Tuning a minibinder against a YdhG-like protein

The target is a YdhG-like domain-containing protein from Flavobacteriaceae, possibly one domain of it: MEHETITNPLYIDVALRRMIKKHLPHLQIRKDDSSGFEAAGTIPTQQGKQKVDGFYFASTVPKPNDCRLYFFPIYTDPSLFENLDPVLRKCLKGKSCFHIKKMDDSLKSSIEAMIDKGISLYKEKGLLTS

The starting design is a 72-residue minibinder: MSEKEKELLKEFKKEMKKKQKKFNKKEGEDIDVDDFDYEKYAEGNVDPDMLEDMAHIVAMQFGPDFKNFVDQ

Predicted complex (target, then binder):
Amino acid sequence: MEHETITNPLYIDVALRRMIKKHLPHLQIRKDDSSGFEAAGTIPTQQGKQKVDGFYFASTVPKPNDCRLYFFPIYTDPSLFENLDPVLRKCLKGKSCFHIKKMDDSLKSSIEAMIDKGISLYKEKGLLTS
Amino acid sequence: MSEKEKELLKEFKKEMKKKQKKFNKKEGEDIDVDDFDYEKYAEGNVDPDMLEDMAHIVAMQFGPDFKNFVDQ
Repeated sequence: MEHETITNPLYIDVALRRMIKKHLPHLQIRKDDSSGFEAAGTIPTQQGKQKVDGFYFASTVPKPNDCRLYFFPIYTDPSLFENLDPVLRKCLKGKSCFHIKKMDDSLKSSIEAMIDKGISLYKEKGLLTS
Repeated sequence: MSEKEKELLKEFKKEMKKKQKKFNKKEGEDIDVDDFDYEKYAEGNVDPDMLEDMAHIVAMQFGPDFKNFVDQ
């Protein structure tokens, strides 16, 4: 059980990437390097006018003062996330990007729950392999 | 939305349109970034962080090839 609050953006980024990687091989990782991280679904489909090997799911980008979590499901299906944890919702800037400056065990759990809901949505839409 | 915020959004749209035109010419595509509803996404909160976040989503809406082009 984690008792400490993570405030280093690089460590927050590591934690976020780990949360997303828990869903391999249902997701695929398109980028995982020092500049950022990107995950998509695993069923070939169309995104905009482009044929893609998987529909975009999420990205992380570490910044000097926070870590950015781009979460596409909340942008495409905002009504599904109406009951988002209030602390997590305060991190949301615009419609799709969470600015995470600190992460305790409670916020970590809320992010994990949000990601799980996004995974369930993508499975329902036929965007992920079983 | 303030007059300053309106000007920032106007310049942002102009820059996205420039990238779209270069991308379409280079890749033989026909995306139209004006299909994105910039004003609805921004909802009167236009600052550099929000513009960066919006650039990511606008680009990704039209596909990862366009997103990668915009990032260069």

The site combines a basic patch (K63, R68, H99), an aromatic group (Y56, Y70, F72, Y75) and two loop regions, around K49 and K93 to S96. The binder's third helix supplies most of the contacts, with Y41 from the second helix and the start of the fourth helix on either side. All structures and outcomes here are computed, with no affinity measurements behind them.

Each variant is built on the best design so far, the baseline, and compared with it. Substitutions always refer to the binder.

The first variant is N45A/H56T. Loop residue N45 has no steady target contact, while H56, in the third helix, hydrogen-bonds to target Y56 and rests against target Y70. Predicted affinity decreases sharply. Threonine keeps the Y70 contact but loses the hydrogen bond, perhaps for lack of reach, and binder Y41 loses its bond to the target K95 backbone.

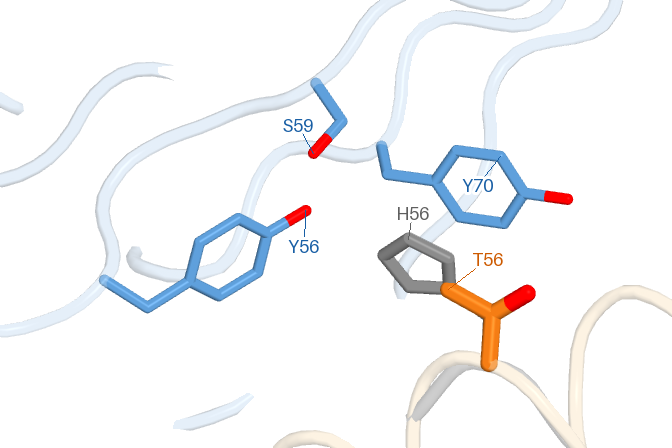
H56T beside target Y56, S59 and Y70, with the old side chain gray, the new one orange and target residues blue. Here and below, any dashes link polar atoms that lie close in one sampled model; only those that persist from model to model count as bonds in the text.

E15A/H56T pairs the same threonine with a change in the first helix, where E15 makes no lasting target contact. The pair is predicted to destabilize the complex. The same hydrogen bonds disappear, which points to H56T as the shared cause, although it is never tested alone.

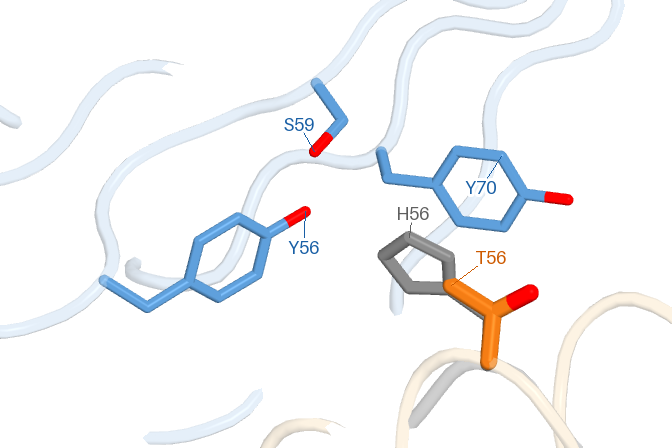
H56T with target Y56, S59 and Y70.

Y41N/D53Y alters two well-connected residues. Y41 lies against target Y75, G94 and K95 and hydrogen-bonds to S96 and the K95 backbone. D53, in the third helix, forms a salt bridge with target R68, hydrogen-bonds to Y70 and H99, and touches C97. Predicted affinity falls steeply. The binder can no longer be placed reliably, so a missing ring at 41 and crowding at 53 are only possible explanations.

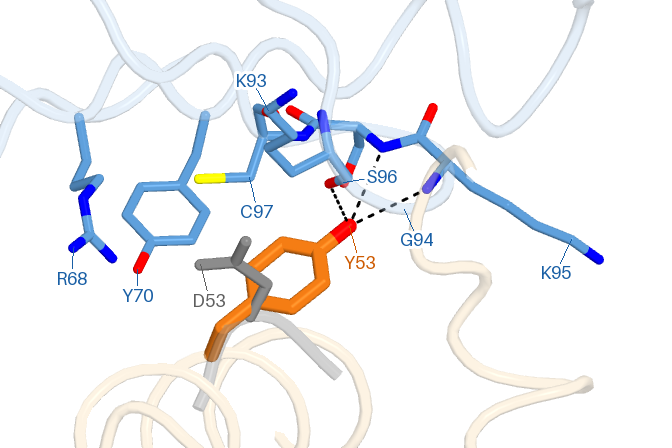
D53Y among target R68, Y70 and K93 to C97.

In K40T/D49N, the second helix's K40 only grazes target K95, whereas the third helix's D49 pairs with target R68 and leans on H99. Predicted affinity decreases. T40 remains marginal, and N49 trades the salt bridge for a neutral hydrogen bond, suggesting that charge matters here. Binder Y41 also loses its backbone partner.

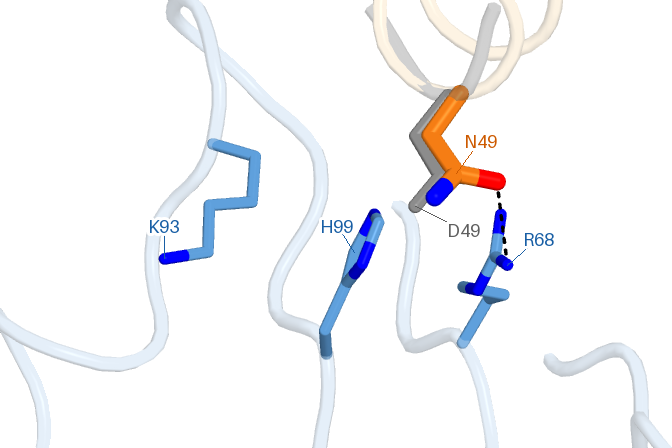
D49N near target R68, K93 and H99.

D53S/F66I changes the aspartate that links target R68, Y70 and H99, along with a fourth-helix phenylalanine that brushes target Q50. This variant is predicted to destabilize the complex. I66 has no steady contact, and serine, probably too short for this site, keeps none of the aspartate's polar bonds.

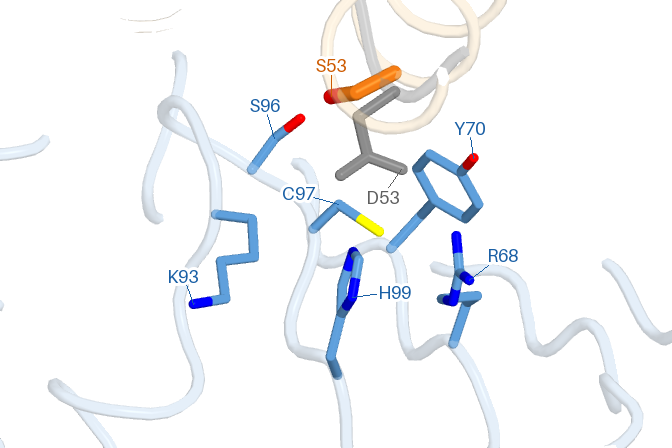
D53S with target R68, Y70, C97 and H99.

D49Q/E52I replaces both D49, which pairs with target R68, and its helix neighbor E52, which pairs with target K63 and R68. Predicted affinity goes down. Q49 still hydrogen-bonds to R68, but I52 merely skims target Y70. The basic patch likely needs the lost negative charges.

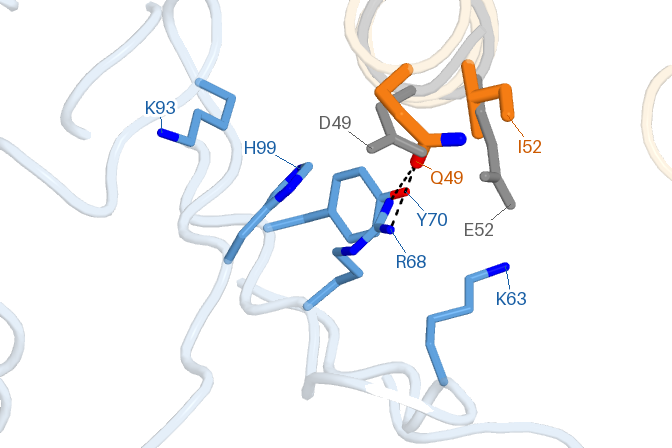
D49Q/E52I facing target K63, R68 and Y70.

K40E/D65S involves K40, at the fringe of target K95, and the fourth helix's D65, which holds target Q50 through backbone and side chain. The complex is predicted to be less stable. E40 gains a salt bridge with K95, but S65 keeps only a side-chain bond to Q50, and binder D30, Y41 and P64 lose contacts. Those losses seem to outweigh the new charge pair.

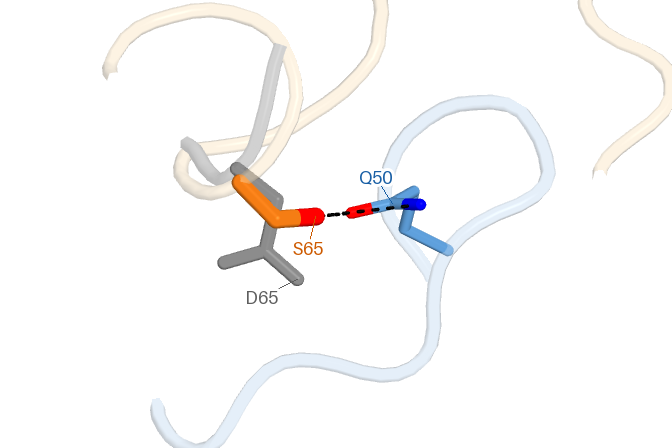
D65S next to target Q50.

I57L/F66Y makes two conservative substitutions. I57, in the third helix, nestles against target F72, Y75 and S96, and F66 lightly touches target Q50. Predicted affinity decreases. Both new residues keep the same partners, so the contacts do not explain the result.

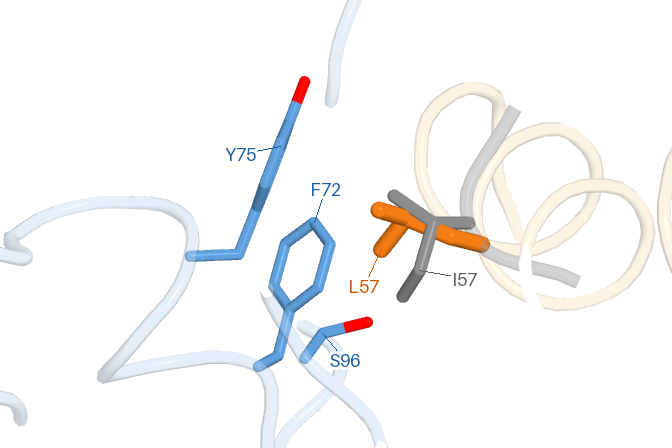
I57L against target F72, Y75 and S96.

In F62L/D65L, F62 ends the third helix and skims target Q47, G48 and Q50, while D65 hydrogen-bonds to Q50. The pair is predicted to destabilize the complex. L62 stays peripheral. L65 touches Q50 without hydrogen bonds, and binder P64 slips off Q50, so a looser hold on this glutamine may be responsible.

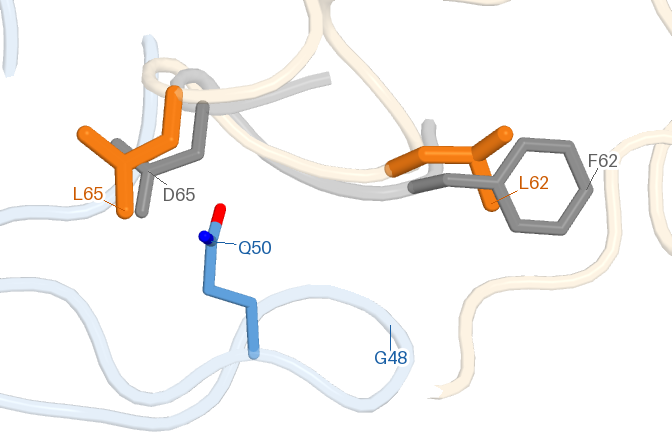
F62L/D65L near target G48 and Q50.

I57A, on its own, trims the side chain that meets target F72, Y75 and S96. Predicted affinity drops. Alanine hardly reaches F72 and S96, and binder H56 loses its hydrogen bond to target Y56. Binder M60 now meets F72, apparently without making up the difference.

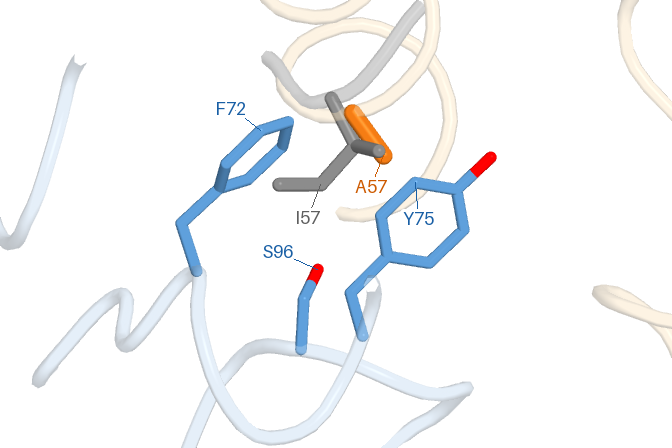
I57A with target F72, Y75 and S96.

E52R reverses the charge of the glutamate paired with target K63 and R68. This substitution is predicted to destabilize the complex. The salt bridges vanish and arginine only brushes K63, as expected of a positive side chain facing a positive patch.

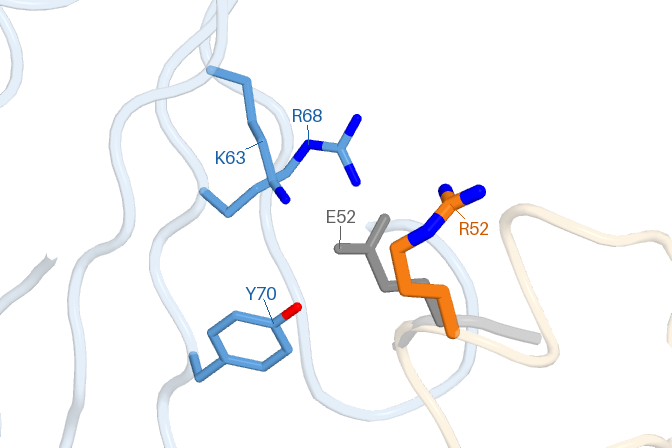
E52R opposite target K63, R68 and Y70.

E43D/G63A changes two loop residues with only faint contacts, E43 to target K95 and G63 to target Q47 and Q50. Predicted affinity increases, and this variant becomes the baseline. D43 remains marginal, while A63 settles against Q50 and may also stiffen the turn. Binder I31 gains target K49, and D53 exchanges its bond to target H99 for bonds to S96 and the K95 backbone. Neither substitution can be credited alone.

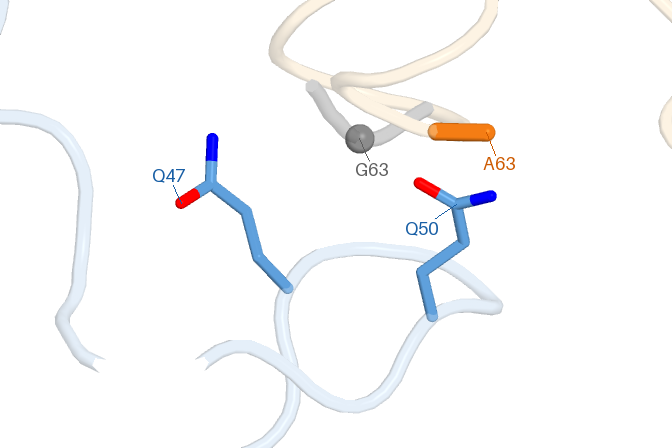
G63A beside target Q47 and Q50.

Q61I/D65Q replaces the third helix's Q61, which hydrogen-bonds to target Y75, and D65, which grips target Q50. Predicted affinity decreases. Q65 preserves the Q50 contacts, whereas I61 lies against target F72 and Y75 with no hydrogen bond. Nonpolar contact may be a poor trade here, though binder D30 and Y41 also lose contacts.

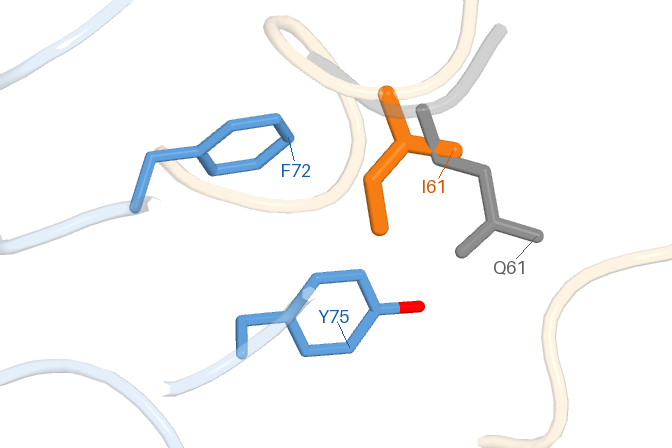
Q61I with target F72 and Y75.

E29W/A63L enlarges two loop residues: E29, which grazes target K49 and Q50, and A63, which sits against Q50. The variant is predicted to destabilize the complex severely. W29 finds no steady partner, L63 scarcely meets Q50, and binder D30 and I31 no longer rest on K49. Added bulk probably displaces this edge of the interface.

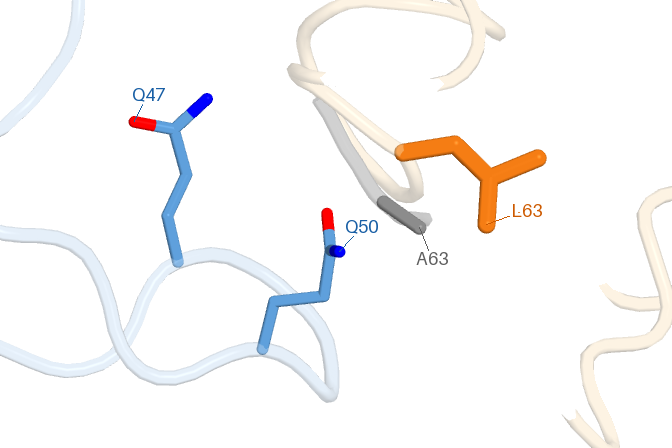
A63L near target Q47 and Q50.

D43L puts a hydrophobic residue in place of the loop aspartate just within reach of target K95. Predicted affinity is essentially unchanged, and the baseline stays. Leucine lies along K95, but binder D53 loses its bond to the K95 backbone and binder K67 a salt bridge with target E38. Gains and losses may cancel.

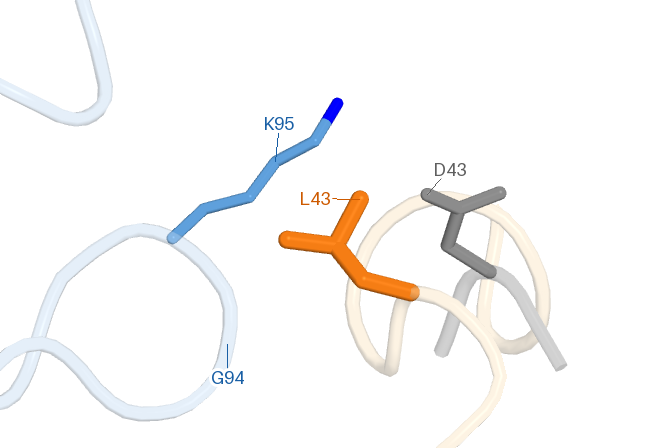
D43L beside target G94 and K95.

I57A/D65K revisits the isoleucine against target F72, Y75 and S96, together with the aspartate on target Q50. The pair is predicted to stabilize the complex and becomes the baseline. A57 only skims S96, and K65 keeps the backbone bond and close contact with Q50. Binder D43 gains a salt bridge with target K95, and D53 shifts back to target H99. Since I57A alone lowered predicted affinity earlier, the gain may come from K65 or from the changed background.

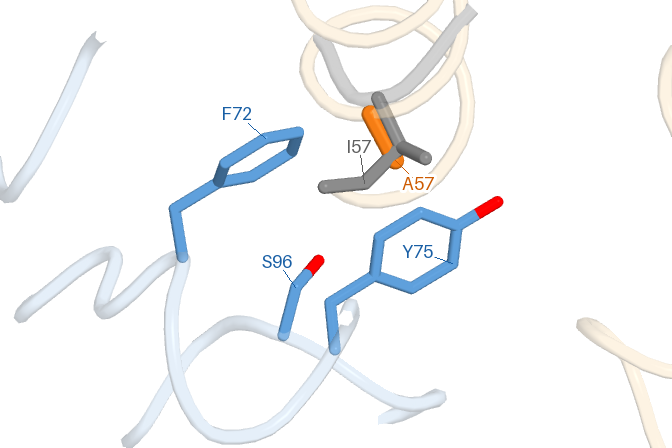
I57A near target F72, Y75 and S96.

D53N neutralizes an aspartate that, in this baseline, touches target C97 and hydrogen-bonds to H99 but no longer pairs with R68. Predicted affinity increases, and the substitution is carried forward. Asparagine keeps both contacts and adds a hydrogen bond to the target K93 backbone, plausibly because its amide can donate to a carbonyl, which aspartate cannot. Binder M50 also gains contact with target G94.

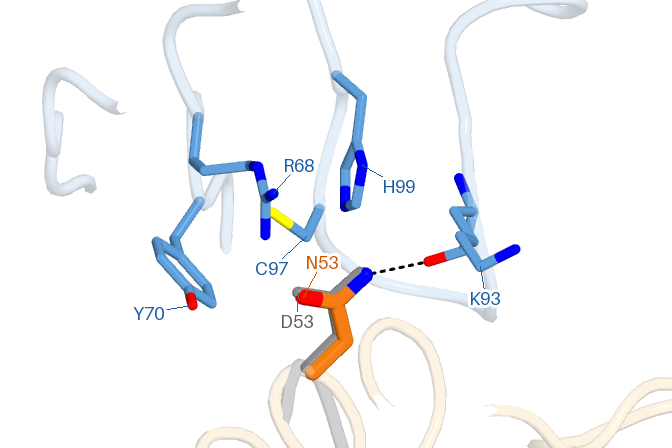
D53N among target R68, Y70, K93, C97 and H99.

E29G removes the loop side chain that brushes target K49 and Q50. Predicted affinity holds steady, so the baseline is retained. Glycine has no lasting contact, and binder D30 rests on K49 again. The glutamate seems to contribute little.

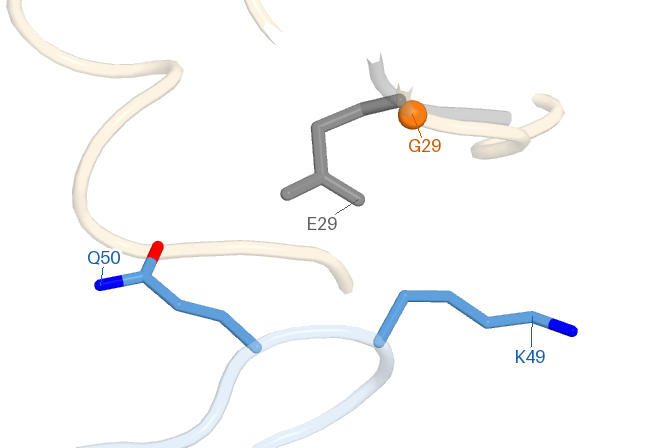
E29G near target K49 and Q50.

E29K/N53D changes that same peripheral glutamate and the asparagine bonded to target H99 and the K93 backbone. The pair is predicted to destabilize the complex. K29 gains a bond to the target K49 backbone, but D53 loses the one to K93, and binder A63 leaves target Q50. This fits a preference for the amide at 53, though K29 may share the blame.

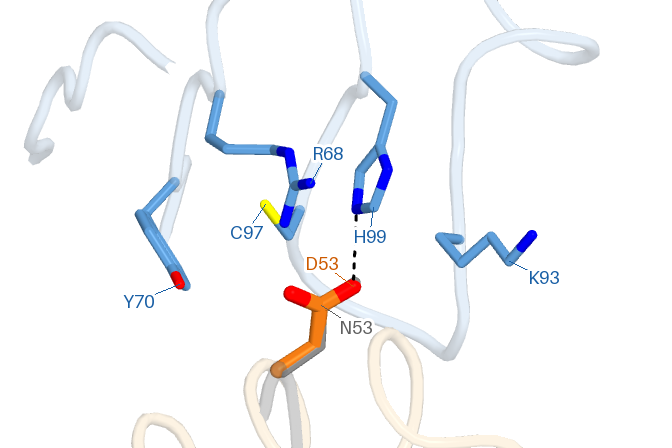
N53D with target R68, Y70, K93, C97 and H99.

The best design overall carries E43D/D53N/I57A/G63A/D65K and has a confidently modelled interface, with predicted affinity far above that of the start: MSEKEKELLKEFKKEMKKKQKKFNKKEGEDIDVDDFDYEKYADGNVDPDMLENMAHAVAMQFAPKFKNFVDQ

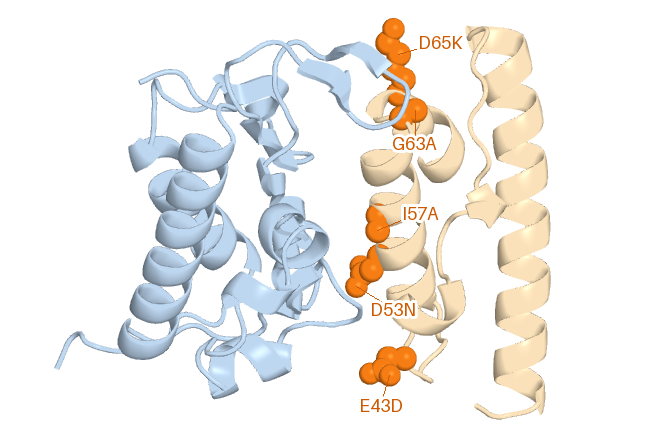
The final complex, with the target pale blue, the binder pale orange and side chains that differ from the start as orange spheres.

The predictions favor a binder whose third helix answers each part of the site in kind. Acids at 49 and 52 suit target K63 and R68, and an amide at 53 links target H99 to the K93 backbone. Histidine at 56 and glutamine at 61 hydrogen-bond to target Y56 and Y75, while M60 covers target Y56 and F72. On one flank, Y41 holds the target loop from G94 to S96. On the other, a small residue at 63, P64 and the backbone of 65 engage target Q50, with binder D30 and I31 on target K49. Alanine at 57 is favored only in the later background, alongside K65.

The predictions argue against a positive charge at 52, neutralizing 49, shortening 56, and bulk at 53 or 63, though most of this evidence comes from paired substitutions. Positions 29 and 43 tolerate some change, but a new contact at the rim does not by itself raise predicted affinity.